Biochemist: The target is a DUF1508 domain-containing protein from Rhodobacterales: MTKTPIYKFRLGLITATIWENDNFYSVDMTRSYKNSEGQWQNTTSYSHADLLNLAKCAERAENWIARKSNVS

The starting antibody Fv, numbered sequentially along each chain, is: VH: QVQLQESGPGLVKPSQTLSLTCTVSGYSITSGYEWNWIRQHPGKGLEWIGYILYGDITNYNPSLKSRVTISRDTSKNQFSLKLSSVTAADTAVYYCARLEQEETYWGQGTLVTVSS VL: DVVMTQSPLSLPVTLGQPASISCRSSQSDLKSNDYLLLEWFQQRPGQSPRLLIYGVSNRDSGVPDRFSGSGSGTDFTLKISRVEAEDVGVYYCYQFFQPPFTFGQGTKLEIK

Folding the sequences together gives this model.
């Protein structure tokens, strides 16, 4: 089974990655932050300020996948 | 169609605050997109200044952070740049932009000259 | 800060010939697919920048198929298979892997 990243996009601190699996697409979404040492890290914990961006990333991922698979 | 238009003074005196406004049409800035300021120096190319997004969260280029404020006025569908304590090095064309891959839109750009 | 280094900075090309522009990221510890947050912009004389390529290799709507992008990791390339007069301008690579977001220095393409 292979899992290949085929598209990635970012909105604010939210990054969405679309993966192609053998029979389906999957999406991960992470939030970037700077730690106390000034280094960028990722988390799956979202603040209130990130929620609209997270929702938009989910919508964009759905639209991209639908277009790629000719699903209407 | 989304359109962005910069406005503000084209001439600013040294030590003063550069103040620009971007008016957005065709889309509400209260949505979850980033609203960016970018500038272009002669001979230096393009420099990202920073953005504002939902919840008034800002992120600024560290090279400018101490002098930059980006804000928005949702009732006018506008977002703004203030750059304090300007010098001749801040002379550039200033763009507002939404840089969202296939949903990317740039304003036309406005030249700001810092001169006595 | 991630530095994007373009080569060449000046690119005189004979009309109808191919052109190639290189962009290299200083970020060496990217997550396996973070480099996909790489774009190319075209700025024609007197105009605002225009998106050409997103996600390393995807042409934006209305971009002619003579433009193509490729790359992975830290090395990226924009190619024009046959340069036309309308292709004159400055080309920038742009990273938004992490703030501060940065552009390459620009490559000025001219017809010689």
């Amino acid at each position: 089974m292979t899992k290949t990243p085929i598209y990635k996009f970012r909105l604010g601190l939210i990054t969405a990655t679309i993966w192609e699996n053998d029979n389906f697409y999957s999406v991960d979404m992470t939030r970037s932050y700077k730690n106390s040492e000034g280094q960028w890290q990722n988390t799956t914990s979202y603040s209130h300020a990130d929620l609209l961006n997270l929702a938009k990333c989910a919508e964009r991922a759905e639209n991209w996948i639908a277009r790629k698979s000719n699903v209407s | 169609q989304v359109q962005l238009q910069e406005s503000g003074p084209g001439l600013v005196k040294p030590s003063q605050t550069l103040s620009l406004t971007c008016t957005v049409s065709g889309y509400s800035i209260t949505s979850g997109y980033e609203w960016n300021w970018i500038r272009q120096h002669p001979g230096k190319g393009l420099e990202w200044i920073g953005y504002i997004l939902y919840g008034d969260i800002t992120n600024y280029n560290p090279s400018l952070k101490s002098r930059v404020t980006i804000s928005r006025d949702t009732s006018k569908n506008q977002f703004s740049l203030k750059l304090s304590s300007v010098t001749a090095a801040d002379t550039a064309v200033y763009y507002c932009a939404r840089l969202e891959q296939e949903e990317t839109y740039w304003g036309q750009g406005t030249l700001v000259t810092v001169s006595s | 800060d991630v530095v994007m280094t373009q080569s060449p900075l000046s690119l005189p090309v004979t009309l109808g010939q191919p052109a190639s522009i290189s962009c290299r990221s200083s970020q060496s510890d990217l997550k396996s697919n973070d480099y996909l947050l790489l774009e190319w912009f075209q700025q024609r004389p007197g105009q605002s920048p225009r998106l050409l390529i997103y996600g390393v290799s995807n042409r934006d709507s209305g971009v002619p198929d003579r433009f193509s992008g490729s790359g992975s990791g830290t090395d990226f390339t924009l190619k024009i298979s046959r340069v036309e007069a309308e292709d004159v301008g400055v080309y920038y690579c742009y990273q938004f892997f992490q703030p501060p977001f940065t552009f390459g220095q620009g490559t000025k393409l001219e017809i010689k």

Structural biologist: All structures and binding effects here are model predictions, with nothing measured.

Biochemist: What does VL Leu37Ala/Tyr54Thr do?

Structural biologist: Leu37, in CDR-L1, lies against target Lys8, Phe9 and Arg10, and framework Tyr54 against target Tyr7. The modelled interaction holds level, so the starting design remains the incumbent. Alanine only grazes Lys8, but threonine and VL Asn58 both meet Tyr7, perhaps compensating.

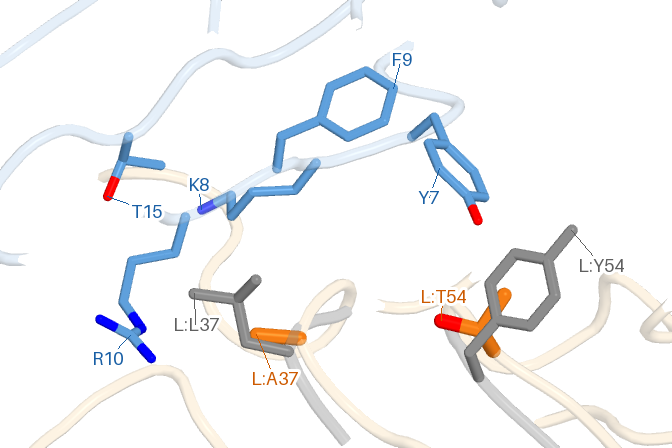
VL Leu37Ala/Tyr54Thr near target Tyr7 to Arg10, with old side chains gray, new ones orange and target residues blue. The close-ups each come from a single predicted structure, whose polar contacts are dashed; the text follows the consensus of the predictions, so the two can differ.

Biochemist: And VH Tyr54Gly?

Structural biologist: This CDR-H2 tyrosine rests on the target's helical Ala49 and Leu52. Removing it leaves the modelled interaction about the same. Glycine makes no lasting contact, suggesting the ring contributes little in this setting.

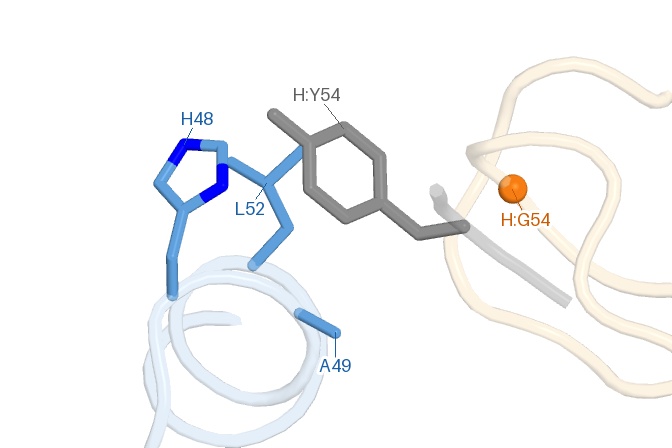
VH Tyr54Gly beside target Ala49 and Leu52.

Biochemist: What about VH Glu102Ile?

Structural biologist: Glu102, in CDR-H3, hydrogen-bonds to target Tyr7. The modelled interaction hardly shifts. Isoleucine just brushes target Arg67, while a new backbone bond from VL Phe96 to target Arg10 may offset the loss.

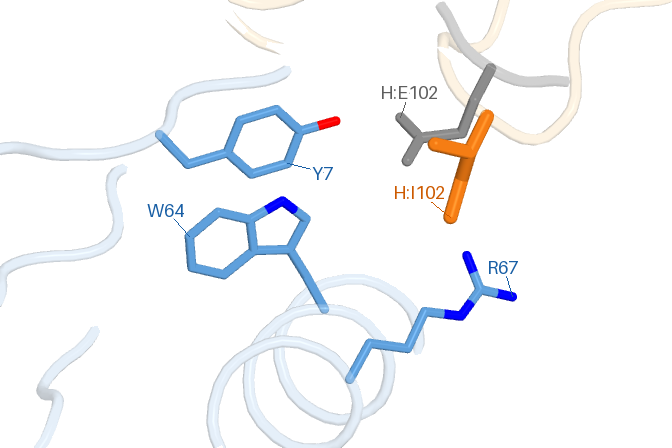
VH Glu102Ile with target Tyr7, Trp64 and Arg67.

Biochemist: How does VL Phe96Ser fare?

Structural biologist: The CDR-L3 ring leans on target Arg10. Again the modelled interaction is essentially unchanged. Serine binds Arg10 through its backbone, so the ring seems dispensable.

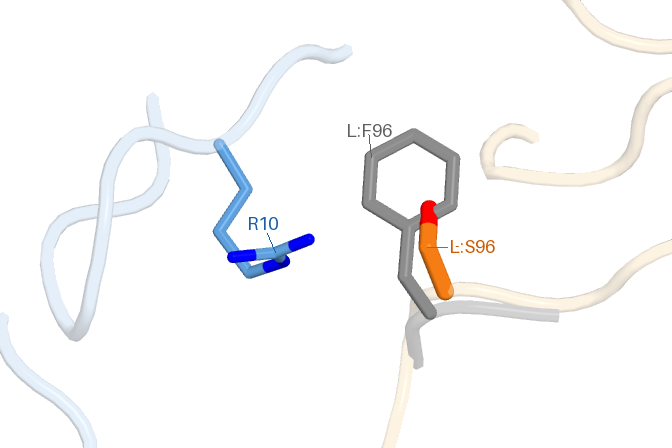
VL Phe96Ser beside target Arg10.

Biochemist: Suppose we take VH Leu53Asp with VL Gln98Asn?

Structural biologist: Leu53 touches target Gly12, and Gln98 target Trp40. The modelled interaction gets stronger, making this candidate the incumbent. Aspartate has no stable partner and asparagine only skims Trp40, but VH Tyr54 now hydrogen-bonds to target Asn53. CDR-H2 may sit better against the helix, though neither change can be credited alone.

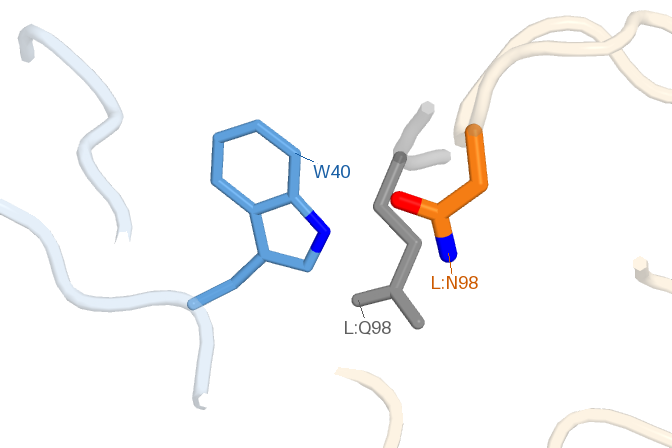
VL Gln98Asn beside target Trp40.

Biochemist: What happens with VL Leu37Val/Tyr54Phe?

Structural biologist: Leu37 now contacts target Lys8 and Phe9, and Tyr54 still meets target Tyr7. There is no real difference in the modelled interaction. Valine keeps Lys8 and phenylalanine keeps Tyr7, so the lost hydroxyl appears unnecessary.

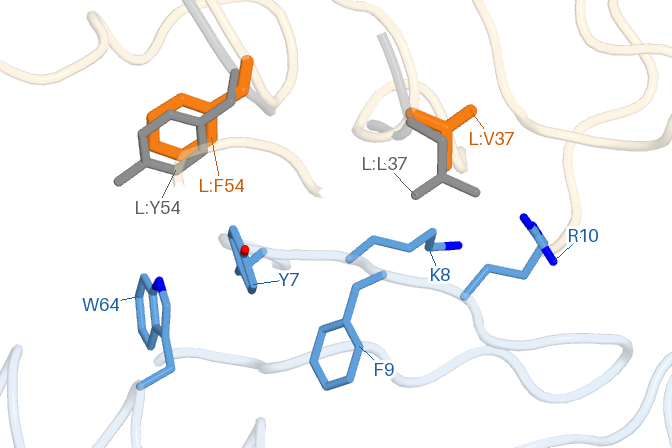
VL Leu37Val/Tyr54Phe with target Tyr7, Lys8, Phe9 and Arg10.

Biochemist: And VH Tyr54Asn with VL Asn98Ser?

Structural biologist: Tyr54 spans target Leu11, Leu52, Asn53 and Lys56, hydrogen-bonding to Asn53; Asn98 lightly touches target Trp40. The modelled interaction gets weaker, and the pair is dropped. The new asparagine scarcely reaches Leu52, and serine loses contact. Position 54 may matter more than when glycine was tolerated, but serine could also be responsible.

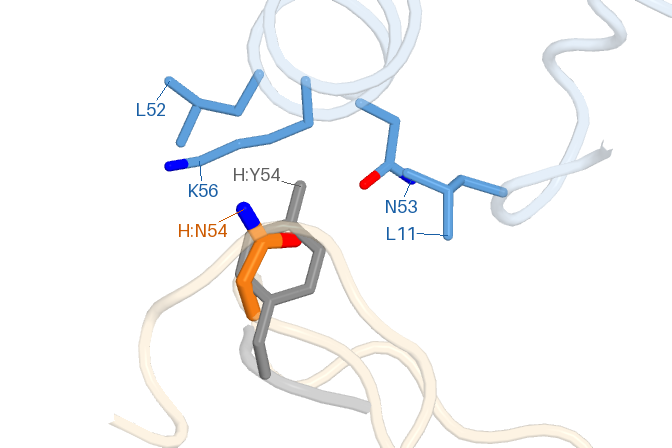
VH Tyr54Asn with target Leu11, Leu52, Asn53 and Lys56.

Biochemist: What of VH Glu34Asp/Tyr54Ile?

Structural biologist: Glu34, in CDR-H1, forms a salt bridge with target Arg10, touches Leu11 and bonds to the Gly12 backbone. Tyr54 has the helix contacts just described. Together the changes strengthen the modelled interaction, and both join the incumbent. Aspartate keeps Leu11 and Gly12 but loses the bridge; isoleucine lies on Leu52 and Asn53. VH Asp53 now bonds to target Asn53, while VH Tyr51 and Ile57 reach target Gly12 and Ala49. Smaller side chains plausibly let CDR-H2 settle closer.

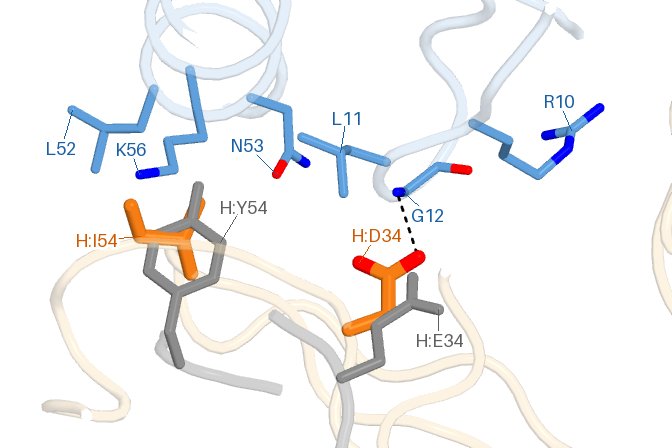
VH Glu34Asp/Tyr54Ile with target Arg10, Leu11, Gly12, Leu52 and Asn53.

Biochemist: How about VL Leu36Tyr?

Structural biologist: This CDR-L1 leucine sits against target Pro5 and Lys8. The modelled interaction becomes much weaker, so leucine stays. No reliable binding arrangement emerges; the larger ring may simply not fit.

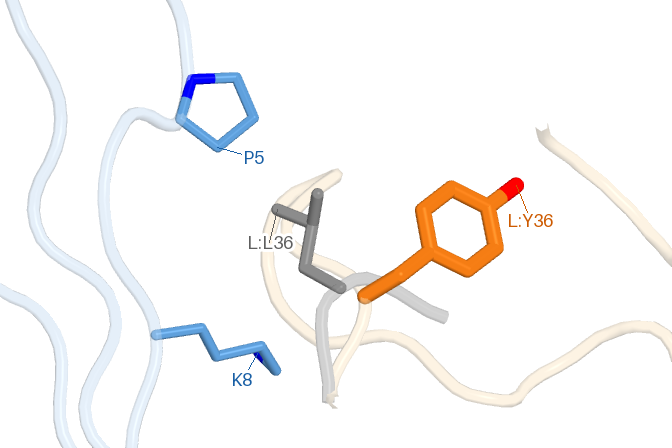
VL Leu36Tyr overlaid on the incumbent's pose, near target Pro5 and Lys8.

Biochemist: And VH Gly32Asn with VL Phe96Gly?

Structural biologist: Gly32 is just within reach of target Lys56, while Phe96 holds target Arg10 by ring and backbone. The modelled interaction weakens sharply, and neither change is kept. The complex is too uncertain to read contacts from. Asparagine might crowd the helix, or glycine might loosen CDR-L3 in a way serine did not.

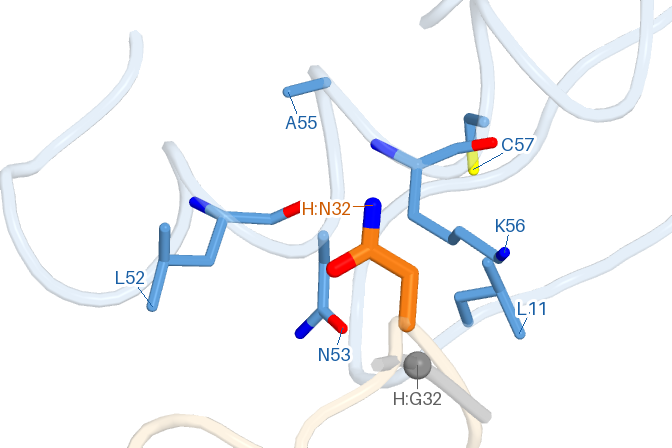
VH Gly32Asn overlaid on the incumbent's pose, near target Leu52, Asn53 and Lys56.

Biochemist: What does VL Leu37Asp/Tyr54Ile give?

Structural biologist: Those residues still cover target Lys8 and Phe9, and target Tyr7, respectively. The modelled interaction stays roughly level, and the incumbent stands. Asp37 and VL Asp29 form salt bridges with Lys8, but isoleucine hardly meets Tyr7, VL Lys31 nears the similarly charged target Arg10, and VL Phe96 loses its bond there. Gains and losses probably cancel.

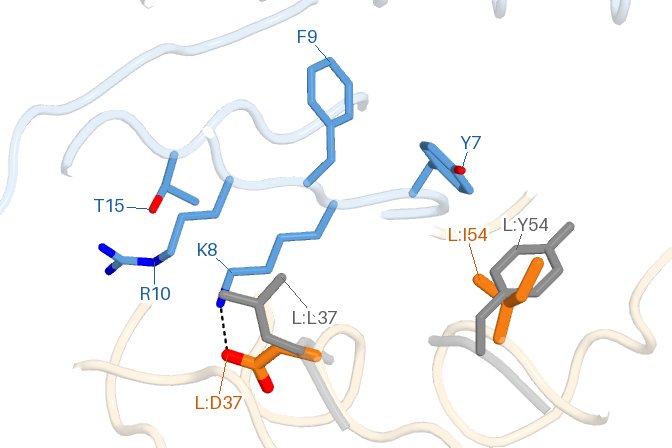
VL Leu37Asp/Tyr54Ile with target Tyr7, Lys8, Phe9 and Arg10.

Biochemist: And VH Asp53Gln with VL Leu37Ile?

Structural biologist: Asp53 hydrogen-bonds to target Asn53, and Leu37 contacts target Lys8 and Phe9. This candidate's modelled interaction is far weaker, and it is set aside. No dependable pose is found. Since position 37 has accepted varied replacements, I suspect the longer, neutral glutamine, though the pair cannot establish that.

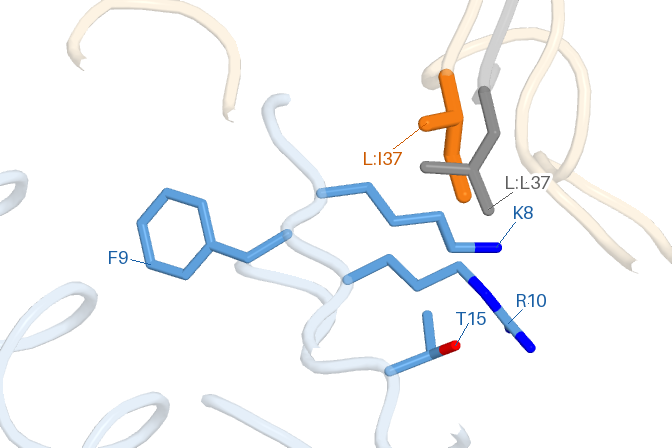
VL Leu37Ile with target Lys8, Phe9 and Arg10.

Biochemist: What about VH Ser31Gln/Glu102Pro?

Structural biologist: Ser31 bonds through its backbone to target Lys56, and Glu102 bonds to target Tyr7 and Trp64. The modelled interaction gets much weaker, leaving the incumbent in place. Glutamine preserves the backbone bond, but proline only grazes target Arg60 and Arg67. VH Glu100 loses its Arg60 salt bridge, and VH Gln101 its bond to the target Lys8 backbone. Isoleucine was tolerated at 102, so proline may be distorting CDR-H3, although its effect is not isolated.

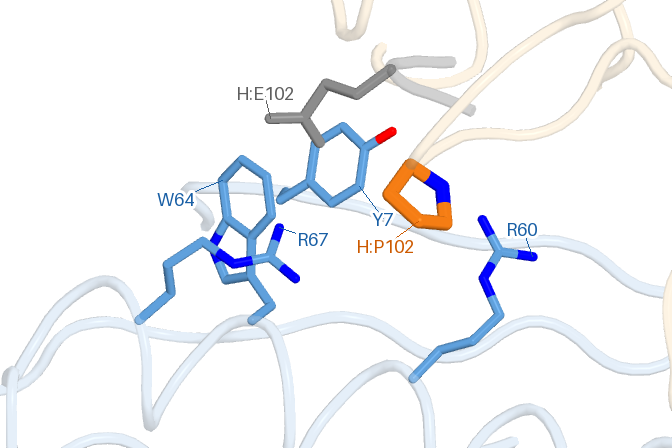
VH Glu102Pro with target Tyr7, Arg60, Trp64 and Arg67.

Biochemist: And VH Tyr27Arg?

Structural biologist: This CDR-H1 tyrosine now makes only glancing contact with target Lys56. The modelled interaction is little altered, so tyrosine remains. Arginine finds no consistent partner, as suits a peripheral position.

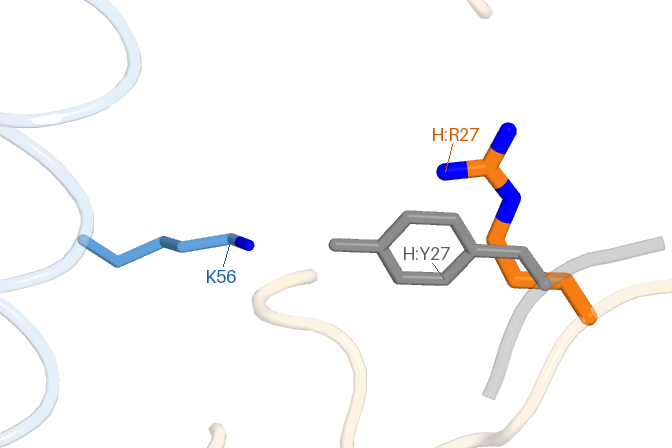
VH Tyr27Arg near target Lys56.

Biochemist: What does VL Asn33Tyr do?

Structural biologist: Asn33, in CDR-L1, touches target Pro5 and Trp19 and hydrogen-bonds to Lys8. With tyrosine the modelled interaction grows stronger, and the change is kept. It retains Pro5 and Trp19 and bonds to the target Lys3 backbone. The VL Ser32 backbone picks up Lys8, although VL Asp34 loses its salt bridge there. An aromatic ring likely covers the proline and tryptophan better than a small amide.

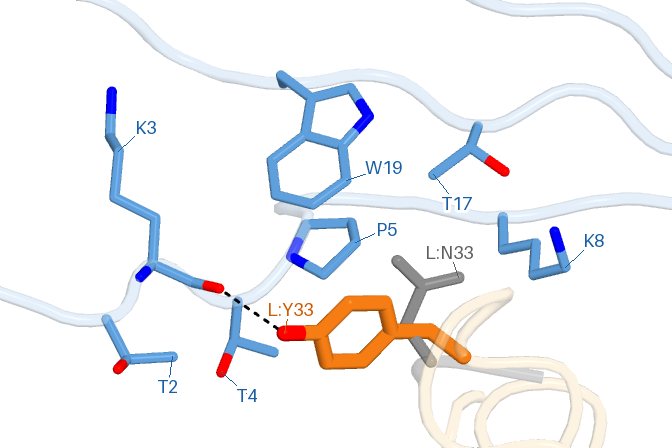
VL Asn33Tyr with target Lys3, Pro5, Lys8 and Trp19.

Biochemist: Which design is best overall?

Structural biologist: The one carrying VH Glu34Asp/Leu53Asp/Tyr54Ile and VL Asn33Tyr/Gln98Asn. Its interface is confidently predicted, and its modelled interaction is far stronger than at the start.

Its sequence is: VH: QVQLQESGPGLVKPSQTLSLTCTVSGYSITSGYDWNWIRQHPGKGLEWIGYIDIGDITNYNPSLKSRVTISRDTSKNQFSLKLSSVTAADTAVYYCARLEQEETYWGQGTLVTVSS VL: DVVMTQSPLSLPVTLGQPASISCRSSQSDLKSYDYLLLEWFQQRPGQSPRLLIYGVSNRDSGVPDRFSGSGSGTDFTLKISRVEAEDVGVYYCYQFFNPPFTFGQGTKLEIK

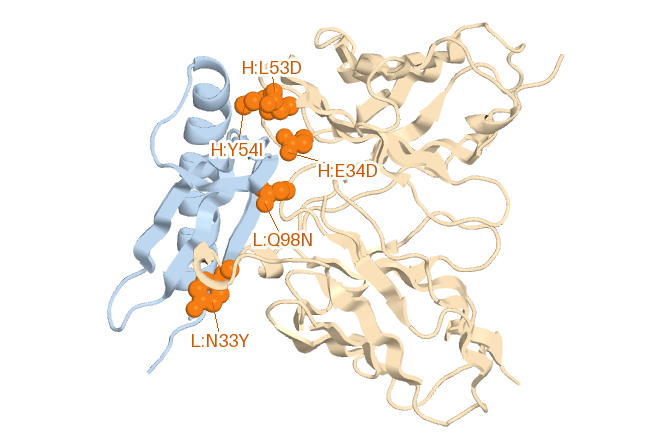
The final complex, with the target pale blue, the binder pale orange and side chains differing from the start as orange spheres.

Biochemist: So what does this target want from a binder?

Structural biologist: The predictions favor an aromatic at VL 33 over target Pro5 and Trp19, with leucine at VL 36 beside Lys8. CDR-L3 holds target Arg10 and Trp40 through backbone bonds, VL Asn98, Pro99 and Phe101. On the target helix, they favor a short acid at VH 53 facing Asn53 and a compact hydrophobe at VH 54 on Leu52, alongside VH Asp34 at target Gly12, though each of these changes arrived with a partner. In CDR-H3, Glu100 pairs with target Arg60 and Gln101 with the Lys8 backbone.

VH 27 and VL 37 and 54 look permissive, and extra salt bridges need not help. The predictions argue against tyrosine at VL 36 and, less certainly because they were paired, against asparagine at VH 32 or 54, glutamine at VH 53, proline at VH 102 and glycine at VL 96.